Engineer: The target is an Actinomycetes protein containing a putative pyridoxamine 5'-phosphate oxidase domain: MEAITVLDADQCWNLLSESVMGRLALSADGEPEIFPINAYAHNGKILFRTGEGTKLSELAVNSRVAFETDGFTSKIGWSVVAKGHARILTGTKEIQEADQLPLKPWVPTLKMNYVEIDVTEISGRRFAFGPEPDRYPV

The starting binder is a nanobody: EVQLQASGGGLVQAGGSLRLSCAASRSTFSFLDVGWYRQAPGKQRELVASITYDGITNYPDSVKGRFAISRDNAENTVYLQMNSLKPEDTAVYYCNTEGWQLKQFWGQGTQVTVSS

Modelled complex:
Amino acid sequence: MEAITVLDADQCWNLLSESVMGRLALSADGEPEIFPINAYAHNGKILFRTGEGTKLSELAVNSRVAFETDGFTSKIGWSVVAKGHARILTGTKEIQEADQLPLKPWVPTLKMNYVEIDVTEISGRRFAFGPEPDRYPV
Amino acid sequence: EVQLQASGGGLVQAGGSLRLSCAASRSTFSFLDVGWYRQAPGKQRELVASITYDGITNYPDSVKGRFAISRDNAENTVYLQMNSLKPEDTAVYYCNTEGWQLKQFWGQGTQVTVSS
């Protein structure tokens, strides 16, 4: 009837490489946080831009993060979760390379920082939508 | 974010064959249902073939038995084989898919002209 398919790593990376928005999950002092980011996936890594403030402070305390993105059609849905360790880019060469990527900030600002997630685990599922099962089978 | 490129149209005599291609820009095209549509001048766009992400095909009676849709997921391409072409098959042919968040994506059309 309905199928849940576990996606392999290549399928997960292909979906991530086509996605531009998702949710970053992190935790500082046991407090979970989740917020939307624009992200760029490449070479086993996920790059995003963020302003100063709470996000940067939280990453300094706990670099373990998860990124989730999802999509759907009228017939299927999917979700991919990438887990890893985040770091703020500080090297001039890395920043110059990141500036060449198609990664636009949500708000134009000259003070945006690049954060790179080194992905260590990736998983995903695809769901086929279907009719509700018969409640009282004959 | 999915871009579709339809090609393979041309001029052909009645009874002839053509093979249309719909190439996608993204490898996740294999997750998507694809449809071929046609529109003749002064007429509404009509579906002539569809194929689901898992390979189930459907055709209207006007082309059933003459047209065959197939997909090659390794090449991110869907094909429409059109056989026994008739002058009434003359139209611009478009491929279409429903992408993520229910967005509709259409390729540019390819002209098919069947001379009598």

Numbering is sequential along each chain. How does the binder sit?

Analyst: The structures and binding changes are all computational predictions, not measurements. The binder's CDR1 lies against the target's helical N14, L15 and E18, and its D33 forms a salt bridge with target K75. In CDR2, Y53 touches target I76. In CDR3, W100 nestles among target L15, F72, T73, I76 and W78, while Q101 pairs backbones with target F72.

Engineer: What does the first round, F31M in CDR1, do?

Analyst: It outperforms the start in silico and becomes the parent sequence. Methionine keeps target L15, I76 and R126 and trades L7 for W78. Its flexible chain may fit this largely hydrophobic patch better than a rigid ring.

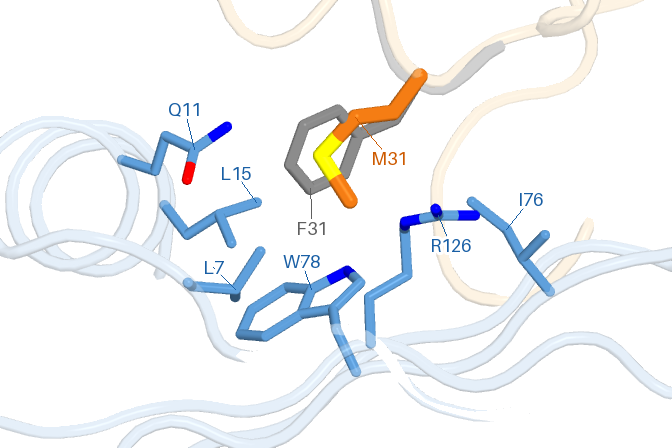
F31M, with the old side chain gray, the new one orange, and target residues including L15, I76, W78 and R126 blue. Throughout, dashed lines are the polar contacts of just the one model drawn; only those that persist from model to model count as bonds in the text.

Engineer: And G99L in CDR3?

Analyst: A large predicted loss. Glycine only grazes target F72 and T73, and with leucine the binder has no reliable placement. The loop may need glycine's small size or backbone freedom.

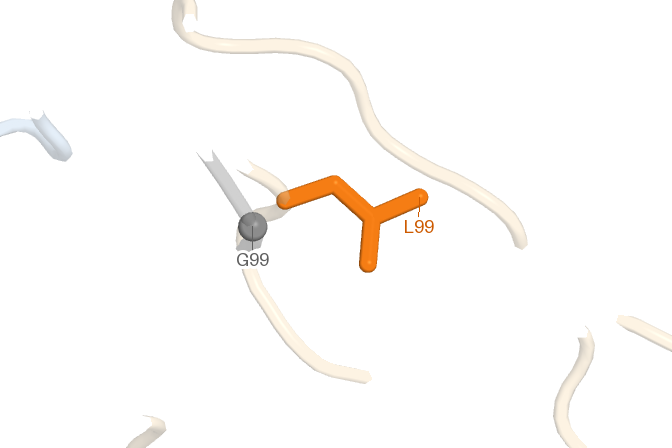
G99L, with no target residue close enough to draw.

Engineer: How about L32D in CDR1?

Analyst: It is expected to be a much weaker binder. Leucine brushes target T73, whereas aspartate has no lasting contact. Binder T28 also loses its packing on target N14, and binder M31 on target W78, suggesting that leucine supports the loop's shape.

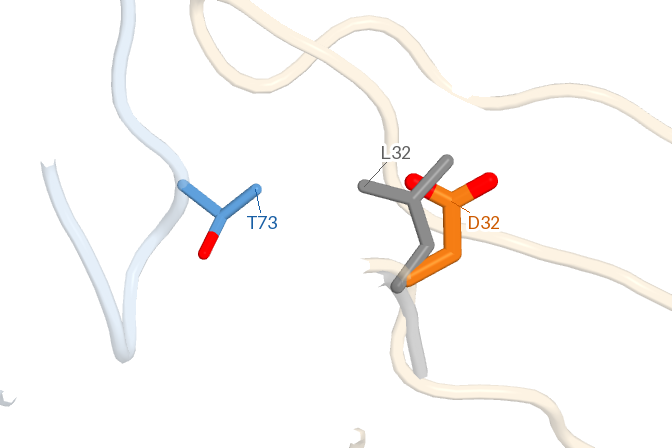
L32D beside target T73.

Engineer: What about M31F with Q104E in CDR3?

Analyst: The pair underperforms in silico. The restored phenylalanine touches only target L15, which binder W100 loses. Position 104 has no steady contact either way, though its share of the effect can't be separated.

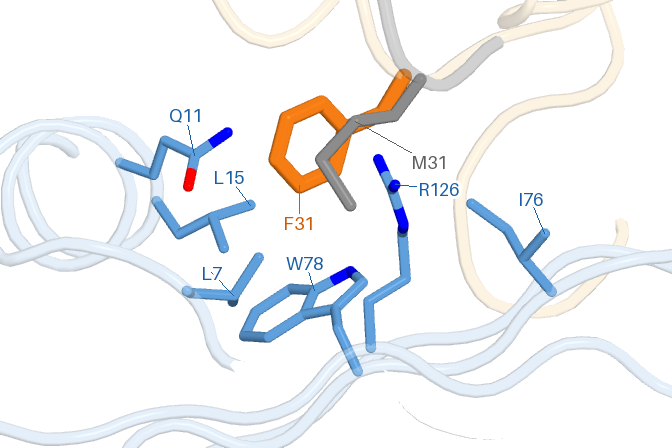
M31F near target L15, I76, W78 and R126.

Engineer: And L32K with Y53E?

Analyst: Far less likely to bind, by the model, with no dependable pose. Both mutations add charge, and binder Y53's packing on target M1 and I76 is given up. Either could be responsible.

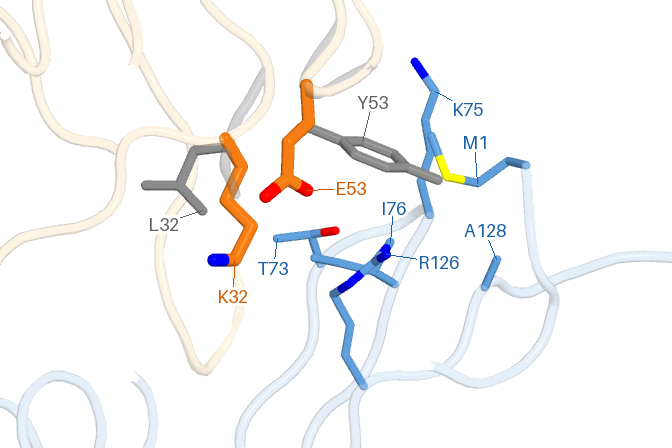
Y53E and L32K laid onto the earlier pose, near target M1, T73, K75 and I76.

Engineer: What comes of R26N and M31H, both in CDR1?

Analyst: They are predicted to be very harmful. Binder position 26 swaps packing on target E18 for a hydrogen bond. Histidine keeps target L15 and hydrogen-bonds to R126, but loses I76 and W78. The new polar bonds may not repay the lost packing.

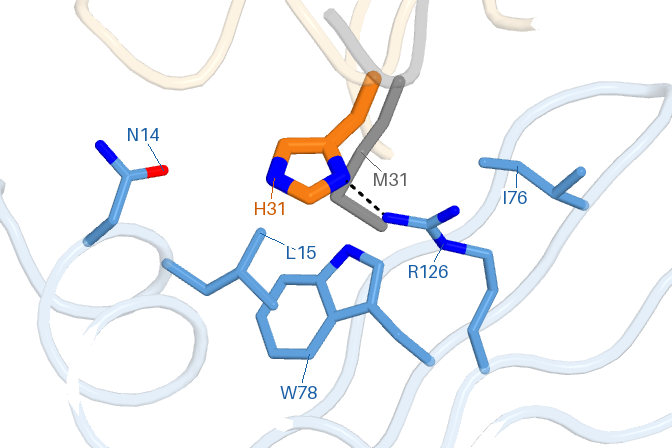
M31H among target L15, I76, W78 and R126.

Engineer: And Y53A with Q101Y?

Analyst: A predicted gain, making this the parent sequence. Alanine gives up target M1 and I76. Tyrosine keeps glutamine's bonds to the backbones of target D70 and F72, adding a hydrogen bond to the D70 side chain and packing on G71. That plausibly explains the gain, but neither mutation appears alone.

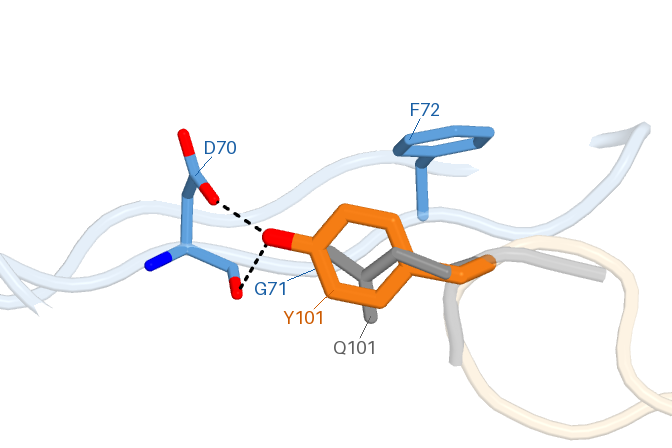
Q101Y beside target D70, G71 and F72.

Engineer: How does M31F with G99S fare?

Analyst: It underperforms badly in silico. Phenylalanine adds target L7 and Q11 to methionine's contacts, and serine skims target F72 and T73 as glycine does. The contacts don't explain the loss; strain in the loop is one possibility.

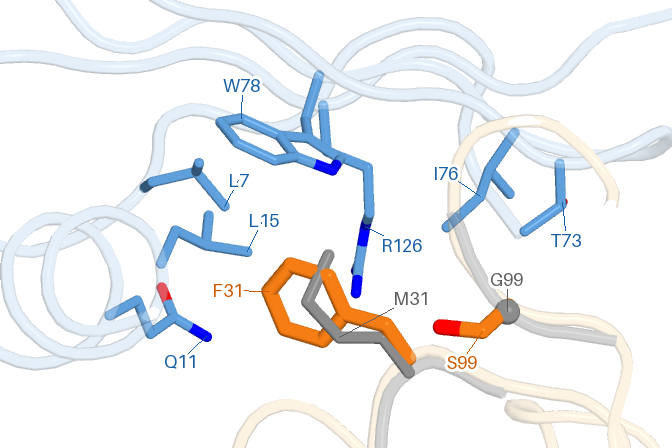
M31F and G99S near target L7, Q11, L15 and T73.

Engineer: What about M31L?

Analyst: That is expected to be a weaker binder. Leucine holds target L15 and R126 but misses I76, so methionine's longer, unbranched shape seems to matter beyond hydrophobicity.

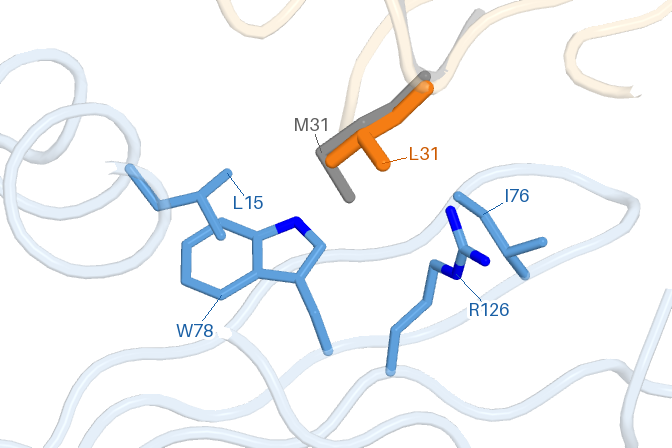
M31L near target L15, I76, W78 and R126.

Engineer: And T52L in CDR2 with Y101E?

Analyst: A large predicted loss, with no trustworthy pose. Binder T52 only brushes target K75, while Y101 engages target D70, G71 and F72. Glutamate removes the ring and could repel D70, though the bulkier leucine may contribute too.

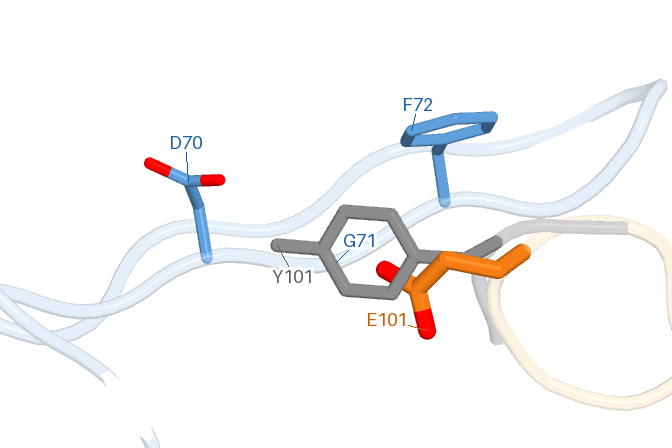
Y101E beside target D70, G71 and F72.

Engineer: What does L102V in CDR3 do?

Analyst: It is predicted to be harmful. Valine keeps target F72 and T73 and gains a backbone bond to F72, but the shorter side chain loses S74. Binder Y101 also loses its bond to target D70's side chain, and binder D54 its contact with target M1.

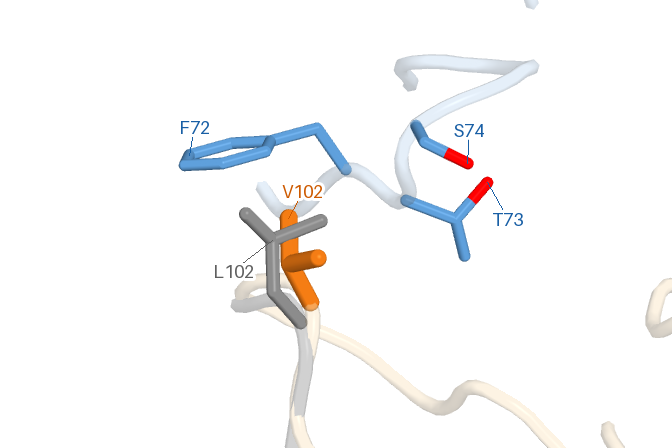
L102V against target F72, T73 and S74.

Engineer: And L102I?

Analyst: Less likely to bind than the parent sequence, by the model. Isoleucine also keeps target F72 and T73 but misses S74. Like valine, it branches next to the backbone, which may limit its reach.

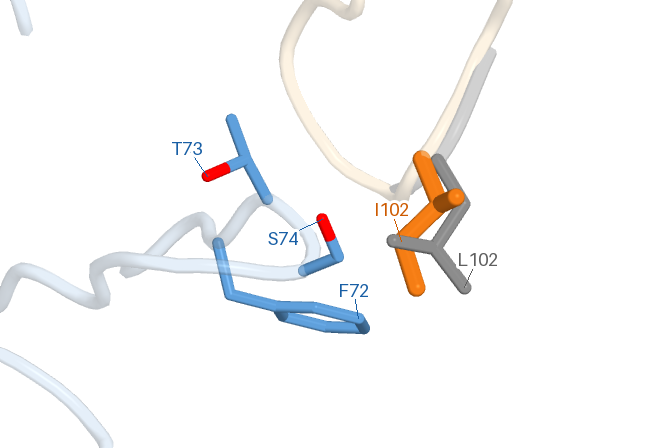
L102I against target F72, T73 and S74.

Engineer: How about W100M in CDR3?

Analyst: It is expected to be a far weaker binder. Tryptophan spans target L15, F72, T73, I76 and W78 and hydrogen-bonds to E18. Methionine has neither the broad ring nor its NH, which may be why no convincing pose emerges.

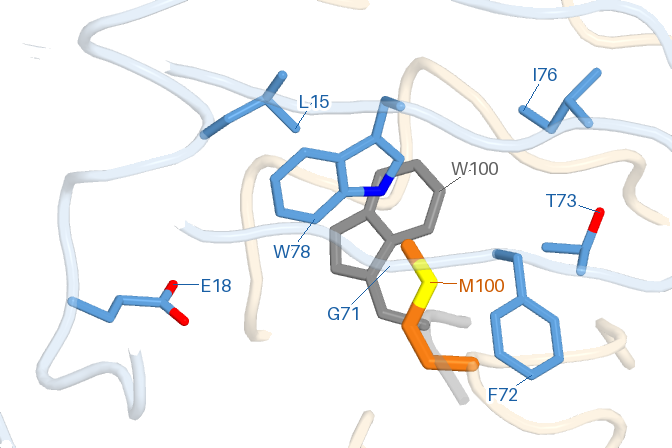
W100M among target L15, E18, F72, I76 and W78.

Engineer: And D33G in CDR1 with W100Y?

Analyst: The pair is predicted to be very harmful, and the binder's placement becomes uncertain. Glycine can't form the salt bridge with target K75, and tyrosine offers a smaller ring than tryptophan. This round can't apportion the loss.

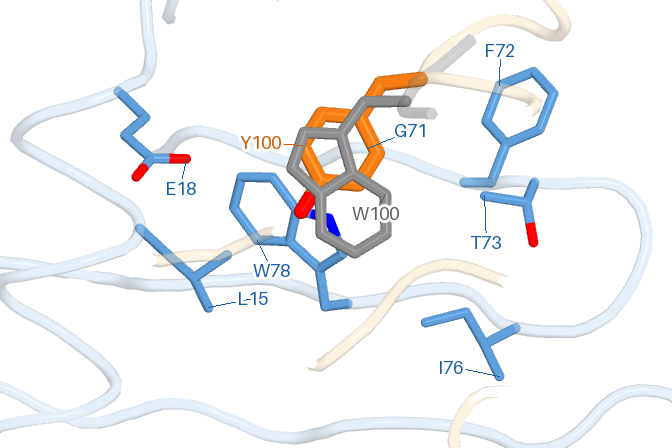
W100Y among target L15, E18, F72, I76 and W78.

Engineer: What does G99L do in the current parent sequence?

Analyst: Again it underperforms severely in silico, without a reliable pose. Glycine's contact with target F72 and T73 is marginal, so its value probably lies in loop geometry.

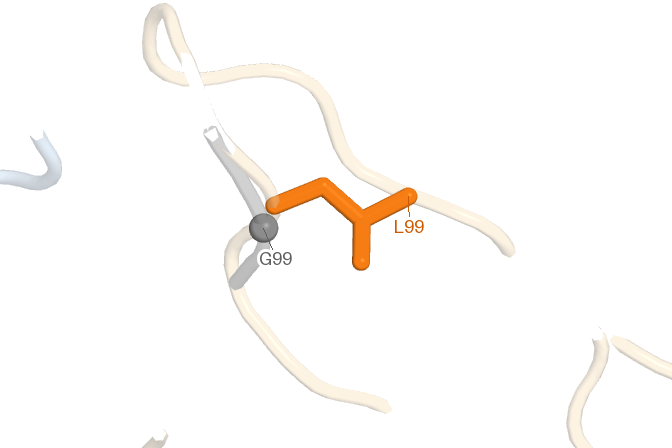
G99L, with no target residue near enough to show.

Engineer: And T28E with L32G, both in CDR1?

Analyst: A predicted loss. Threonine rests against target N14, L15 and E18 and hydrogen-bonds to E18, whereas glutamate puts a like charge beside it, probably causing repulsion. Binder S27 shifts its bonding from target N14 to E18, and binder W100 loses its E18 bond. Glycine makes no steady contact and may loosen the loop.

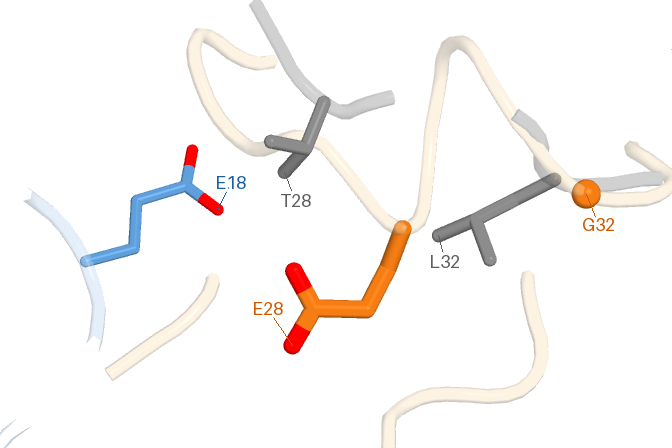
T28E and L32G with target E18, the old binder laid onto the new pose.

Engineer: What about W100Y alone?

Analyst: Much less likely to bind, by the model, with no settled pose even though binder D33 remains. Tyrosine apparently can't replace tryptophan's span from target L15 and E18 across to F72, I76 and W78.

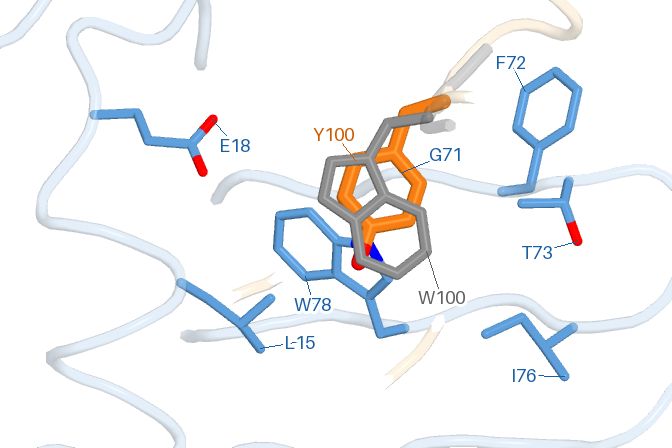
W100Y near target L15, E18, F72, I76 and W78.

Engineer: Which design comes out best overall?

Analyst: The one carrying F31M, Y53A and Q101Y. It far outperforms the start in silico, with a moderately confident predicted interface: EVQLQASGGGLVQAGGSLRLSCAASRSTFSMLDVGWYRQAPGKQRELVASITADGITNYPDSVKGRFAISRDNAENTVYLQMNSLKPEDTAVYYCNTEGWYLKQFWGQGTQVTVSS

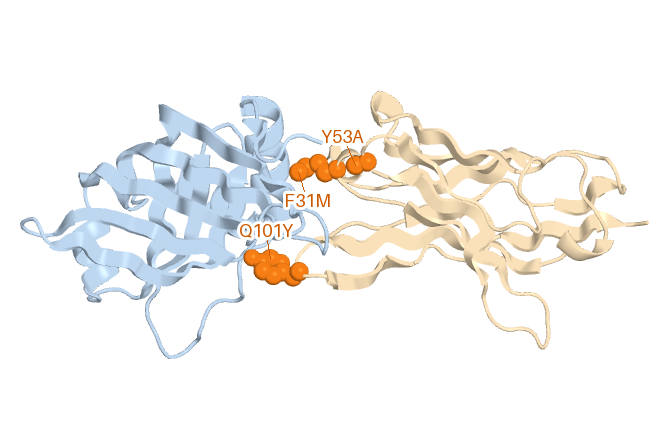
The final complex, target pale blue and binder pale orange, with the side chains changed by F31M, Y53A and Q101Y as orange spheres.

Engineer: So what does this target want from a binder?

Analyst: The predictions favor covering the hydrophobic patch around target L15, F72, I76 and W78 with tryptophan at binder position 100 and flexible methionine at 31. Along target D70 to S74, they favor leucine at binder 102 and, on evidence from paired mutations, a ring that can hydrogen-bond at 101. The best design also keeps polar partners: binder T28 for target E18, binder D33 for target K75 and binder E98 for target S74, none varied alone.

Binder G99 and L32 seem worth keeping for loop shape despite their scant contact. The predictions argue against smaller side chains at binder 100, bulk at 99, charge at 32 and branching next to the backbone at 102. Less certainly, they disfavor acidic residues facing target E18 or D70.